# Variants of a minibinder against a Pseudomonas regulatory protein

The starting design was an 85-residue minibinder directed at a regulatory protein from Pseudomonas, possibly a single domain of it.

Target sequence: MLEMNPSSEIKQRVDDLYSAACKHGTTYEAVVHSTFCDSMLDEFSDQESDKPAFAYARETYGYQTQEELRATQAEDWDNGVCSHGLDSMTCPAGCFEQD

Starting design: SIPRLTAMTLSAVAETINLIRSIKEMPEKIKERAIRELEAVARRVLFLAASPDTSEEVLQNFLDFVNEFHARMKRQKIKLKRANQ

Backbone model:
Amino acid sequence: MLEMNPSSEIKQRVDDLYSAACKHGTTYEAVVHSTFCDSMLDEFSDQESDKPAFAYARETYGYQTQEELRATQAEDWDNGVCSHGLDSMTCPAGCFEQD
Amino acid sequence: SIPRLTAMTLSAVAETINLIRSIKEMPEKIKERAIRELEAVARRVLFLAASPDTSEEVLQNFLDFVNEFHARMKRQKIKLKRANQ
């Protein structure tokens, strides 16, 4: 029963990055998610000392590495899911739109 | 106000999910993906409403998004009903 607790400072820094991604001017989950994941790489560059931050981001916000993101996007594309994470029938932006 | 915009957005999310579920002609996997998106919107709105530096403009953007989503689902329901006549 060991608890992986990043410091309050690390939690706040990660939370702030997620908050900024949510405010980026789009509400699509896939765009918010990729924006957040990119911003983590900008904020945290030292892998060893920053491991608690990435663990927290994964546990709390579903952080994915760039490689994981690309795999997800490729699978989505193969299944007819647009870059916003939605089908043509439902995406408000009209991705893949066929009337 | 922040609490009012939050409540309006959550209400609009619930109404849009109900609308999506009412579209019998839409494949279930597509409905599930759209509903998951709207549930994520609700979680982000609640997260932002709890943040002391969130502006009303940011929350208004969420409400506008959900309203556009709702409008598109109404159009899709009509299109799908016509296609199945």

The binder met the target mainly through helices 2 and 3. At one end of the interface, binder R44, F47, L48 and V58 lay against a mostly helical patch comprising target Y18, S19, C22, K23 and V32. In the middle, binder E37, F62 and F65 surrounded target T27, Y28 and E29. At the other end, binder residues including M26, I30, R33, F69 and R72 met the target loop running from V81 to P92.

All structures and binding outcomes here were computed, not measured. Each mutant was built on and compared with the best design up to that point, called the template.

## 1. F62Y

Computationally, the binder carrying F62Y bound far more favorably than the starting design. On helix 3, F62 had rested against target T27. Tyrosine kept that contact and added a hydrogen bond to the backbone of target C22, while binder F65 lost touch with target P92. The hydroxyl probably anchored a ring that already fitted. This mutant became the template.

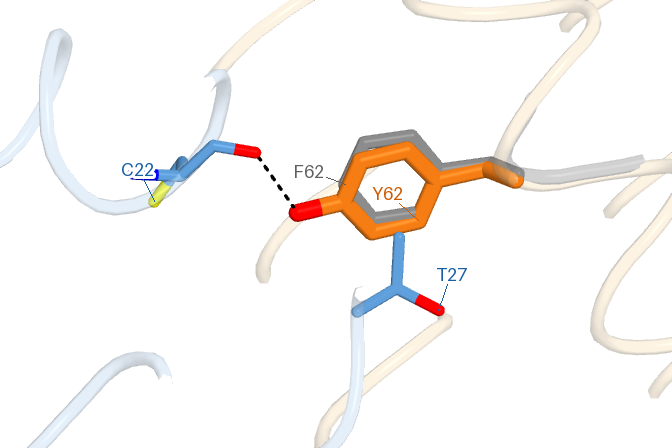
F62Y beside target C22 and T27, with the old side chain gray, the new one orange and target residues blue. In every panel, a dashed line is a polar contact in that particular model; the text counts only contacts that most of the models share.

## 2. E37H and M73Q

Together, E37H and M73Q sharply decreased the binder's predicted affinity. On helix 2, H37 still touched target Y28, E29 and L86 but lacked glutamate's hydrogen bond to the E29 backbone. On helix 3, Q73 stayed against target T90 and gained a bond to its backbone. The missing bond at position 37 was a plausible cause, though the pair left that unproven. Neither change was kept.

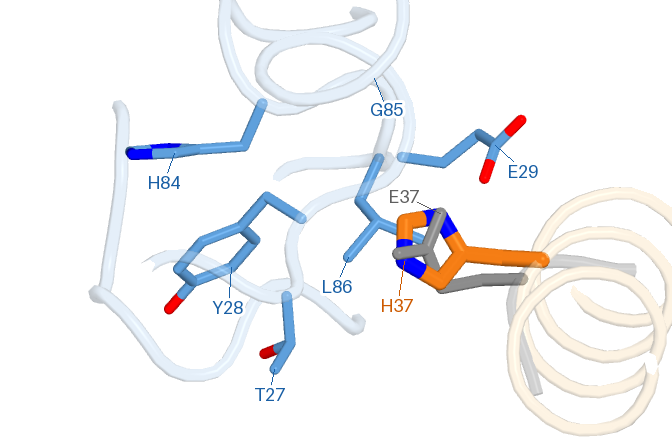
E37H among target residues including Y28, E29 and L86.

## 3. R33W and R72Q

Against the template, the R33W and R72Q mutant lost on predicted affinity. On helix 2, tryptophan lay against target Y28 and D87, giving up arginine's salt bridge to D87. On helix 3, R72 had bonded to the backbone of target S88 and C91 and paired with target E97, whereas glutamine only grazed target T90. Losing either positive charge near these acidic residues could have hurt, and both arginines stayed.

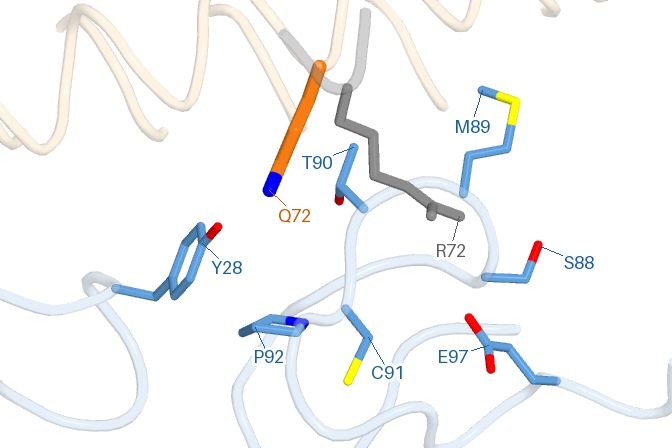
R72Q with target S88 through P92 and E97.

## 4. L80W

Under L80W, the modelled affinity moved downward. Leucine and tryptophan both touched target M89 from late in helix 3, but binder P27 lost its own contact with that methionine. The larger ring may have crowded the spot without finding a new partner. L80 was retained.

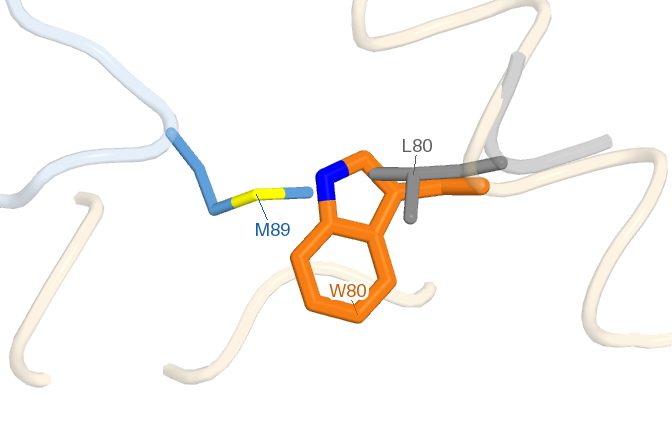
L80W next to target M89.

## 5. E37F

The predicted outcome of E37F was a large loss of binding. Glutamate had touched target Y28, E29 and L86 and bonded to the E29 backbone. The phenylalanine could not be placed reliably, so its contacts offered no explanation, although its ring cannot supply that hydrogen bond. The template stood.

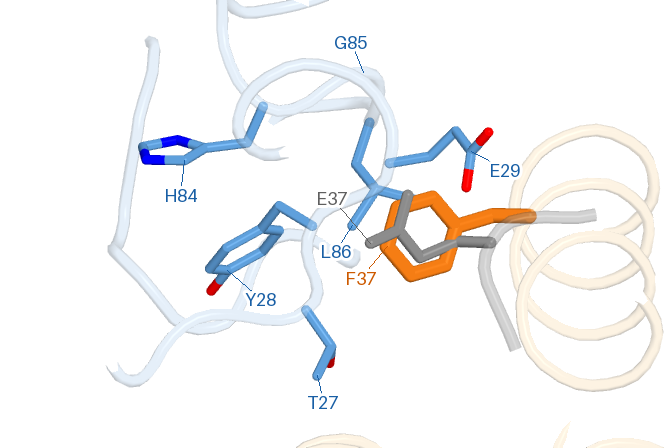
E37F with target T27 through E29 and H84 through L86.

## 6. Y62L and F65L

The binder carrying Y62L and F65L was computed to bind far less favorably than the template. On helix 3, both leucines still reached target T27, and L65 also met target Y28. However, the bond to target C22 disappeared, and binder R72 no longer nestled against target C91 and P92. The missing hydroxyl, the smaller surfaces or both may have been responsible. The pair was dropped.

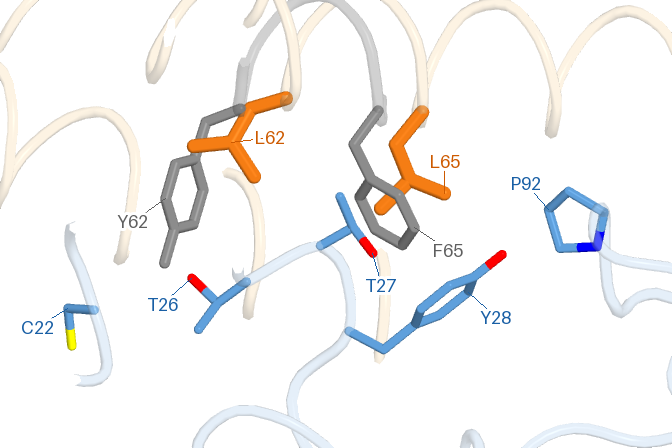
Y62L and F65L near target C22, T27, Y28 and P92.

## 7. I30Q and R72S

The I30Q and R72S changes left predicted affinity essentially unaltered. On helix 2, Q30 stayed beside target D87 and traded target M89 for T90. S72 touched only target P92, losing arginine's backbone bonds and salt bridge, while binder Q76 gained a bond to the target T90 backbone. Either arginine's interactions were worth little or the new ones compensated. Neither change was carried forward.

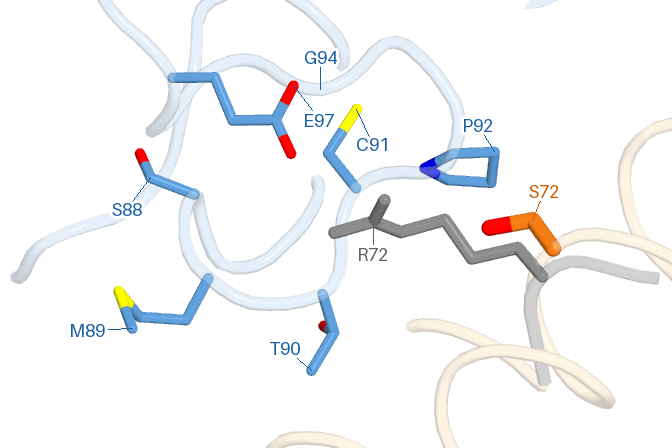
R72S with target S88 through P92, G94 and E97.

## 8. A34F and M73L

The mutant with A34F and M73L trailed the template in computed affinity. On helix 2, A34 had touched only target T90, and phenylalanine extended to target L86 and P92 as well. Meanwhile, L73 found no stable partner in place of target T90, and binder M26 and P27 came away from the target loop. Added bulk may have displaced neighboring contacts, but the two effects were not separated. Both changes were discarded.

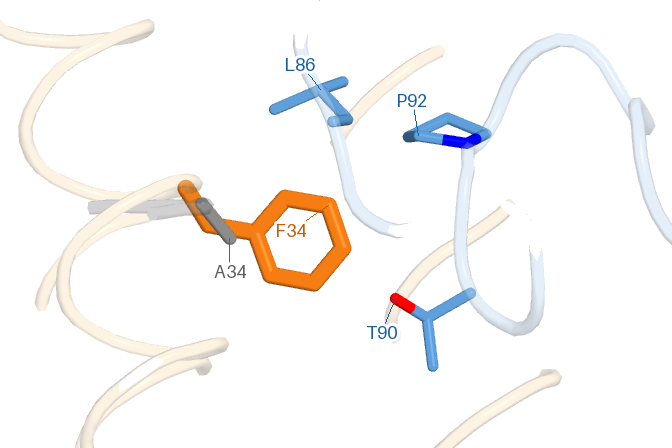
A34F beside target L86, T90 and P92.

## 9. M26Y

With M26Y, predicted affinity fell. In the binder loop before helix 2, tyrosine preserved the contacts with target M89 and T90 and bonded to the M89 backbone. Binder Q76, however, lost both its bond and its contact with that residue. The new bond thus seemed to replace an existing one, perhaps at some cost in fit. M26 stayed.

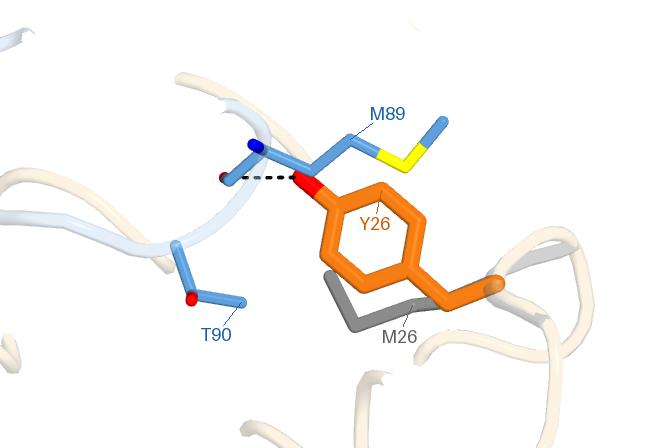
M26Y alongside target M89 and T90.

## 10. R44I

R44I brought no real change in modelled binding. On helix 2, isoleucine maintained contact with target C22 and V32 but gave up a bond to the target T27 backbone and a salt bridge to target E29. Binder E37 was also left close to the like charge of E29. The tie suggested that nonpolar contact supplied much of this position's value. The template kept R44.

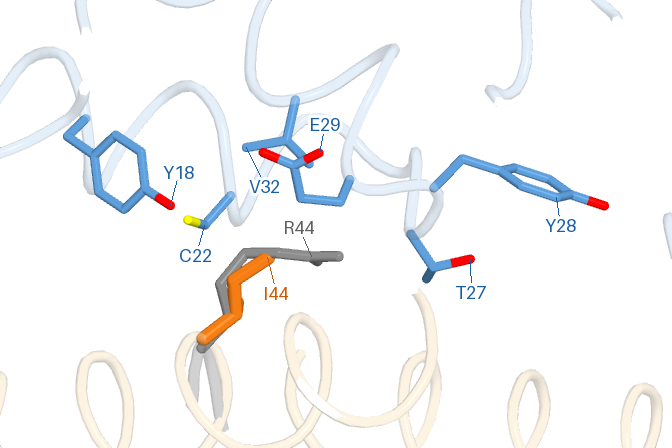
R44I with target residues including C22, T27, E29 and V32.

## 11. F65Y and R72H

Computationally, the binder with F65Y and R72H bound more favorably than the template. Y65 held the same contacts with target T27 and Y28. H72 lost arginine's links to target S88 and E97, but retained the target C91 backbone bond and lay along target T90, C91 and P92. Binder E68 also reached target P92. A compact ring may suit this loop, though neither change could be credited alone. Both entered the template.

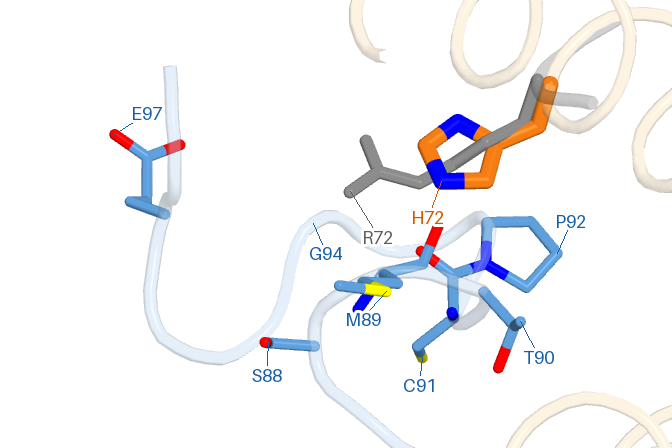
R72H with target residues including T90, C91 and P92.

## 12. Y62W

The Y62W change greatly decreased predicted affinity. Tryptophan still bonded to the target C22 backbone and touched target T27, and it added close contact with target C22 and V32. These contacts did not explain the loss. Possibly the larger ring made the bond only with strained geometry. Y62 remained.

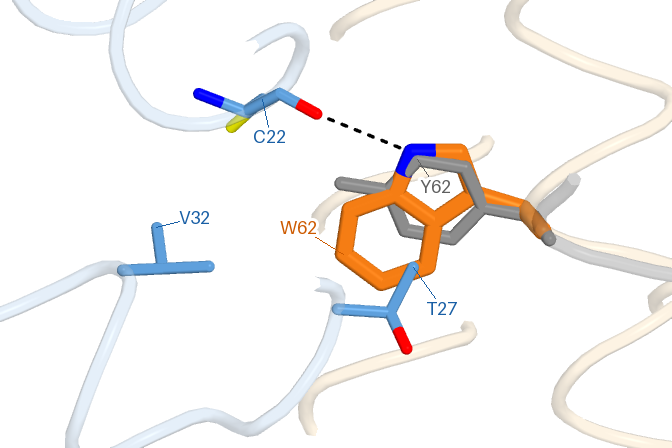
Y62W among target C22, T27 and V32.

## 13. R33E

Against the template, R33E lost heavily on computed affinity. Arginine had touched target V81 and formed a salt bridge with target D87. Glutamate met target L86 and bonded to the D87 backbone, but placed its negative charge near that aspartate. Turning attraction into repulsion probably outweighed the new bond. The change was rejected.

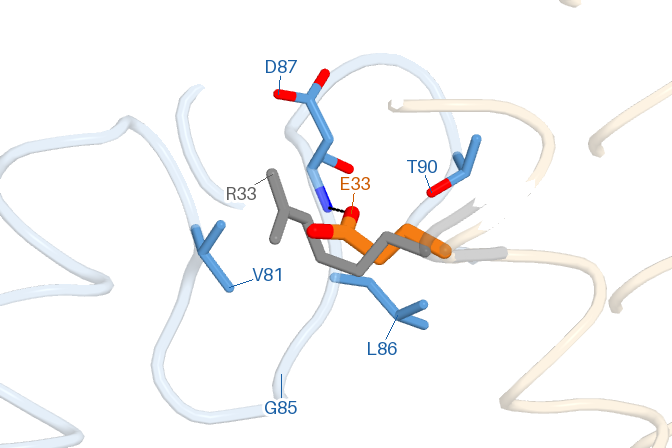
R33E near target V81, L86 and D87.

## 14. F69Q

Under F69Q, the expected affinity declined. On helix 3, phenylalanine had spanned target L86 and P92, while glutamine reached only P92. Binder H72 also switched its backbone bond from target C91 to M89. A polar amide was probably a poorer match for these nonpolar side chains. F69 was kept.

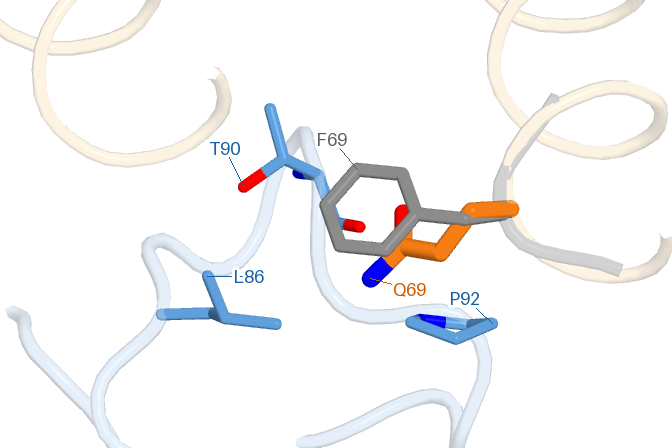
F69Q beside target L86, T90 and P92.

## 15. E37V

The computed result of E37V was a steep loss of binding. Valine touched only target L86, forfeiting target Y28, E29 and the backbone bond, and binder A40 also parted from target E29. With the histidine and phenylalanine mutants, this suggested that the site needed glutamate's reach and its ability to accept a hydrogen bond. E37 stayed.

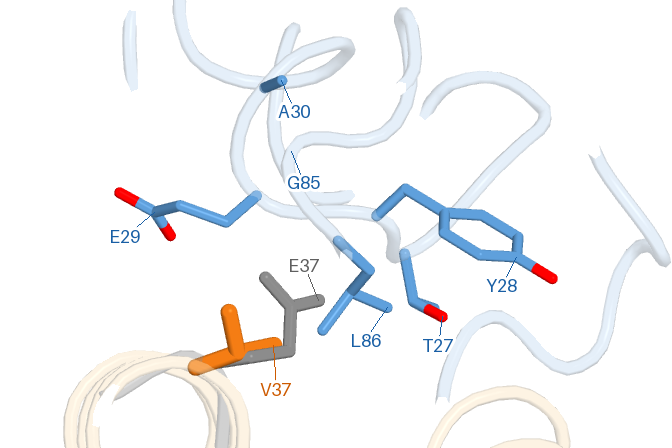
E37V with target residues including Y28, E29 and L86.

## 16. D53G

The binder carrying D53G was predicted to bind comparably to the template. In the loop between helices 2 and 3, D53 had formed a salt bridge with target K23 in the starting design, but in this template it only brushed the lysine, as did glycine. The pairing appeared loose and dispensable. The template was unchanged.

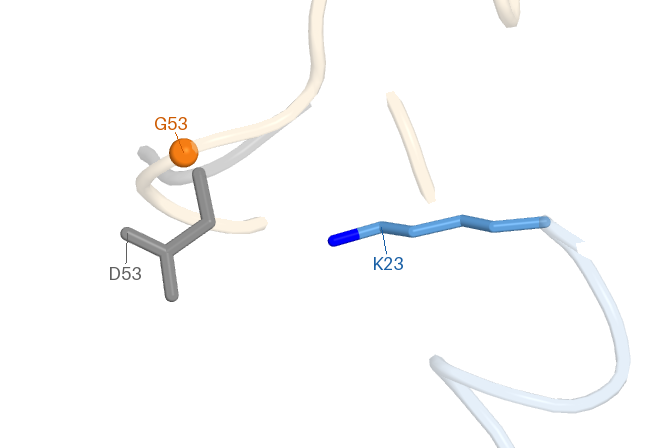
D53G near target K23.

## 17. I30N

Within the binder, I30N increased predicted affinity. Isoleucine had leaned on target D87 and M89. Asparagine kept the M89 contact and hydrogen-bonded to D87, while binder R33 shifted against target L86 with its salt bridge intact. A short amide probably suited the aspartate better than a hydrocarbon did; the longer glutamine tried earlier had made no such bond. I30N joined the template.

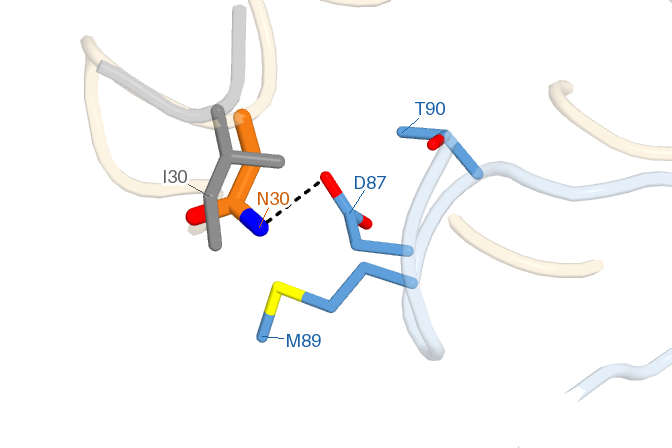
I30N beside target D87, M89 and T90.

## 18. A40N and R44T

The A40N and R44T mutant fell far behind the template on modelled affinity. On helix 2, N40 touched target E29 as alanine had. T44 retained only target C22, losing target Y18 and V32 along with arginine's polar links, and binder E37 lay less snugly against target E29. Since R44I had been tolerated, those polar links alone seemed an unlikely explanation. Threonine may have been too small or polar, or asparagine may have crowded the site. Neither was adopted.

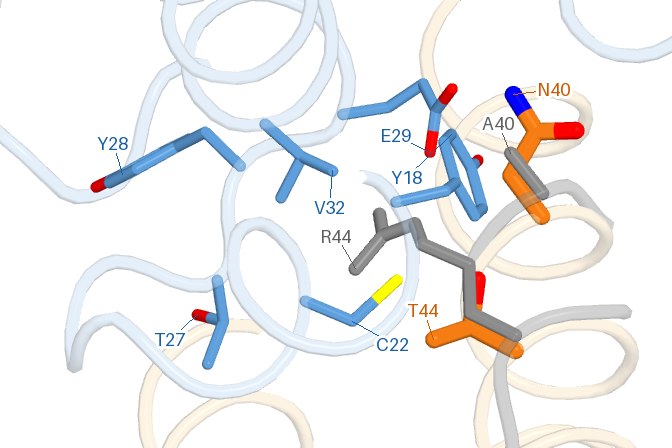
A40N and R44T with target Y18, C22, T27 through E29 and V32.

## 19. R44I and F47M

Under R44I and F47M, predicted affinity hardly moved. I44 touched only target C22, and binder E37 again sat near the like charge of target E29. Further along helix 2, M47 kept target Y18 and exchanged target S19 for C22. This patch seemed to accept different nonpolar side chains, though contacts alone did not distinguish I44 from the earlier T44. The template was retained.

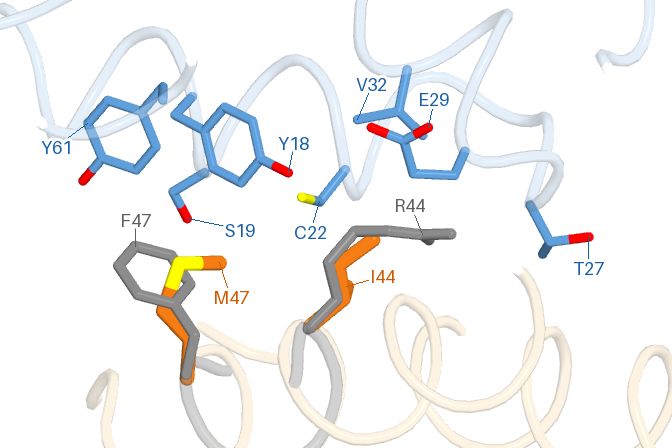
R44I and F47M with target residues including Y18, S19, C22 and E29.

## The best design

The best design carried F62Y, F65Y, R72H and I30N. It was predicted to bind far better than the start, and its interface was modelled with confidence.

Final sequence: SIPRLTAMTLSAVAETINLIRSIKEMPEKNKERAIRELEAVARRVLFLAASPDTSEEVLQNYLDYVNEFHAHMKRQKIKLKRANQ

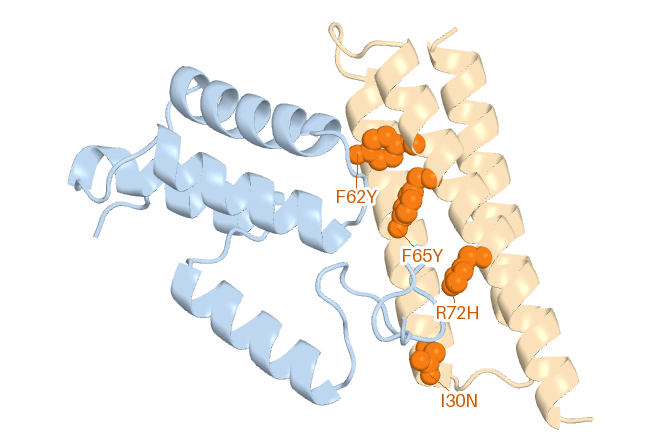
The whole final complex, with the target pale blue, the binder pale orange and the side chains changed by I30N, F62Y, F65Y and R72H as orange spheres.

## What this target wants from a binder

The predictions favored well-fitting side chains that bond to the target backbone, above all glutamate at binder position 37, reaching target E29, and tyrosine at 62, reaching target C22. Around target D87, they favored a positive charge at binder position 33 and a short hydrogen-bond donor at 30. Binder F69 supplied nonpolar cover for target L86 and P92, while binder Y65 and H72 were favored as a pair. The binder tolerated glycine at 53 and isoleucine at 44, the latter with or without methionine at 47.

On the binder, the predictions argued against replacing E37, placing a negative charge at 33, making 69 polar, combining N40 with T44, or introducing the bulkier Y26, W62 or W80. Matching size and charge to each site appeared to matter more than simply adding contacts.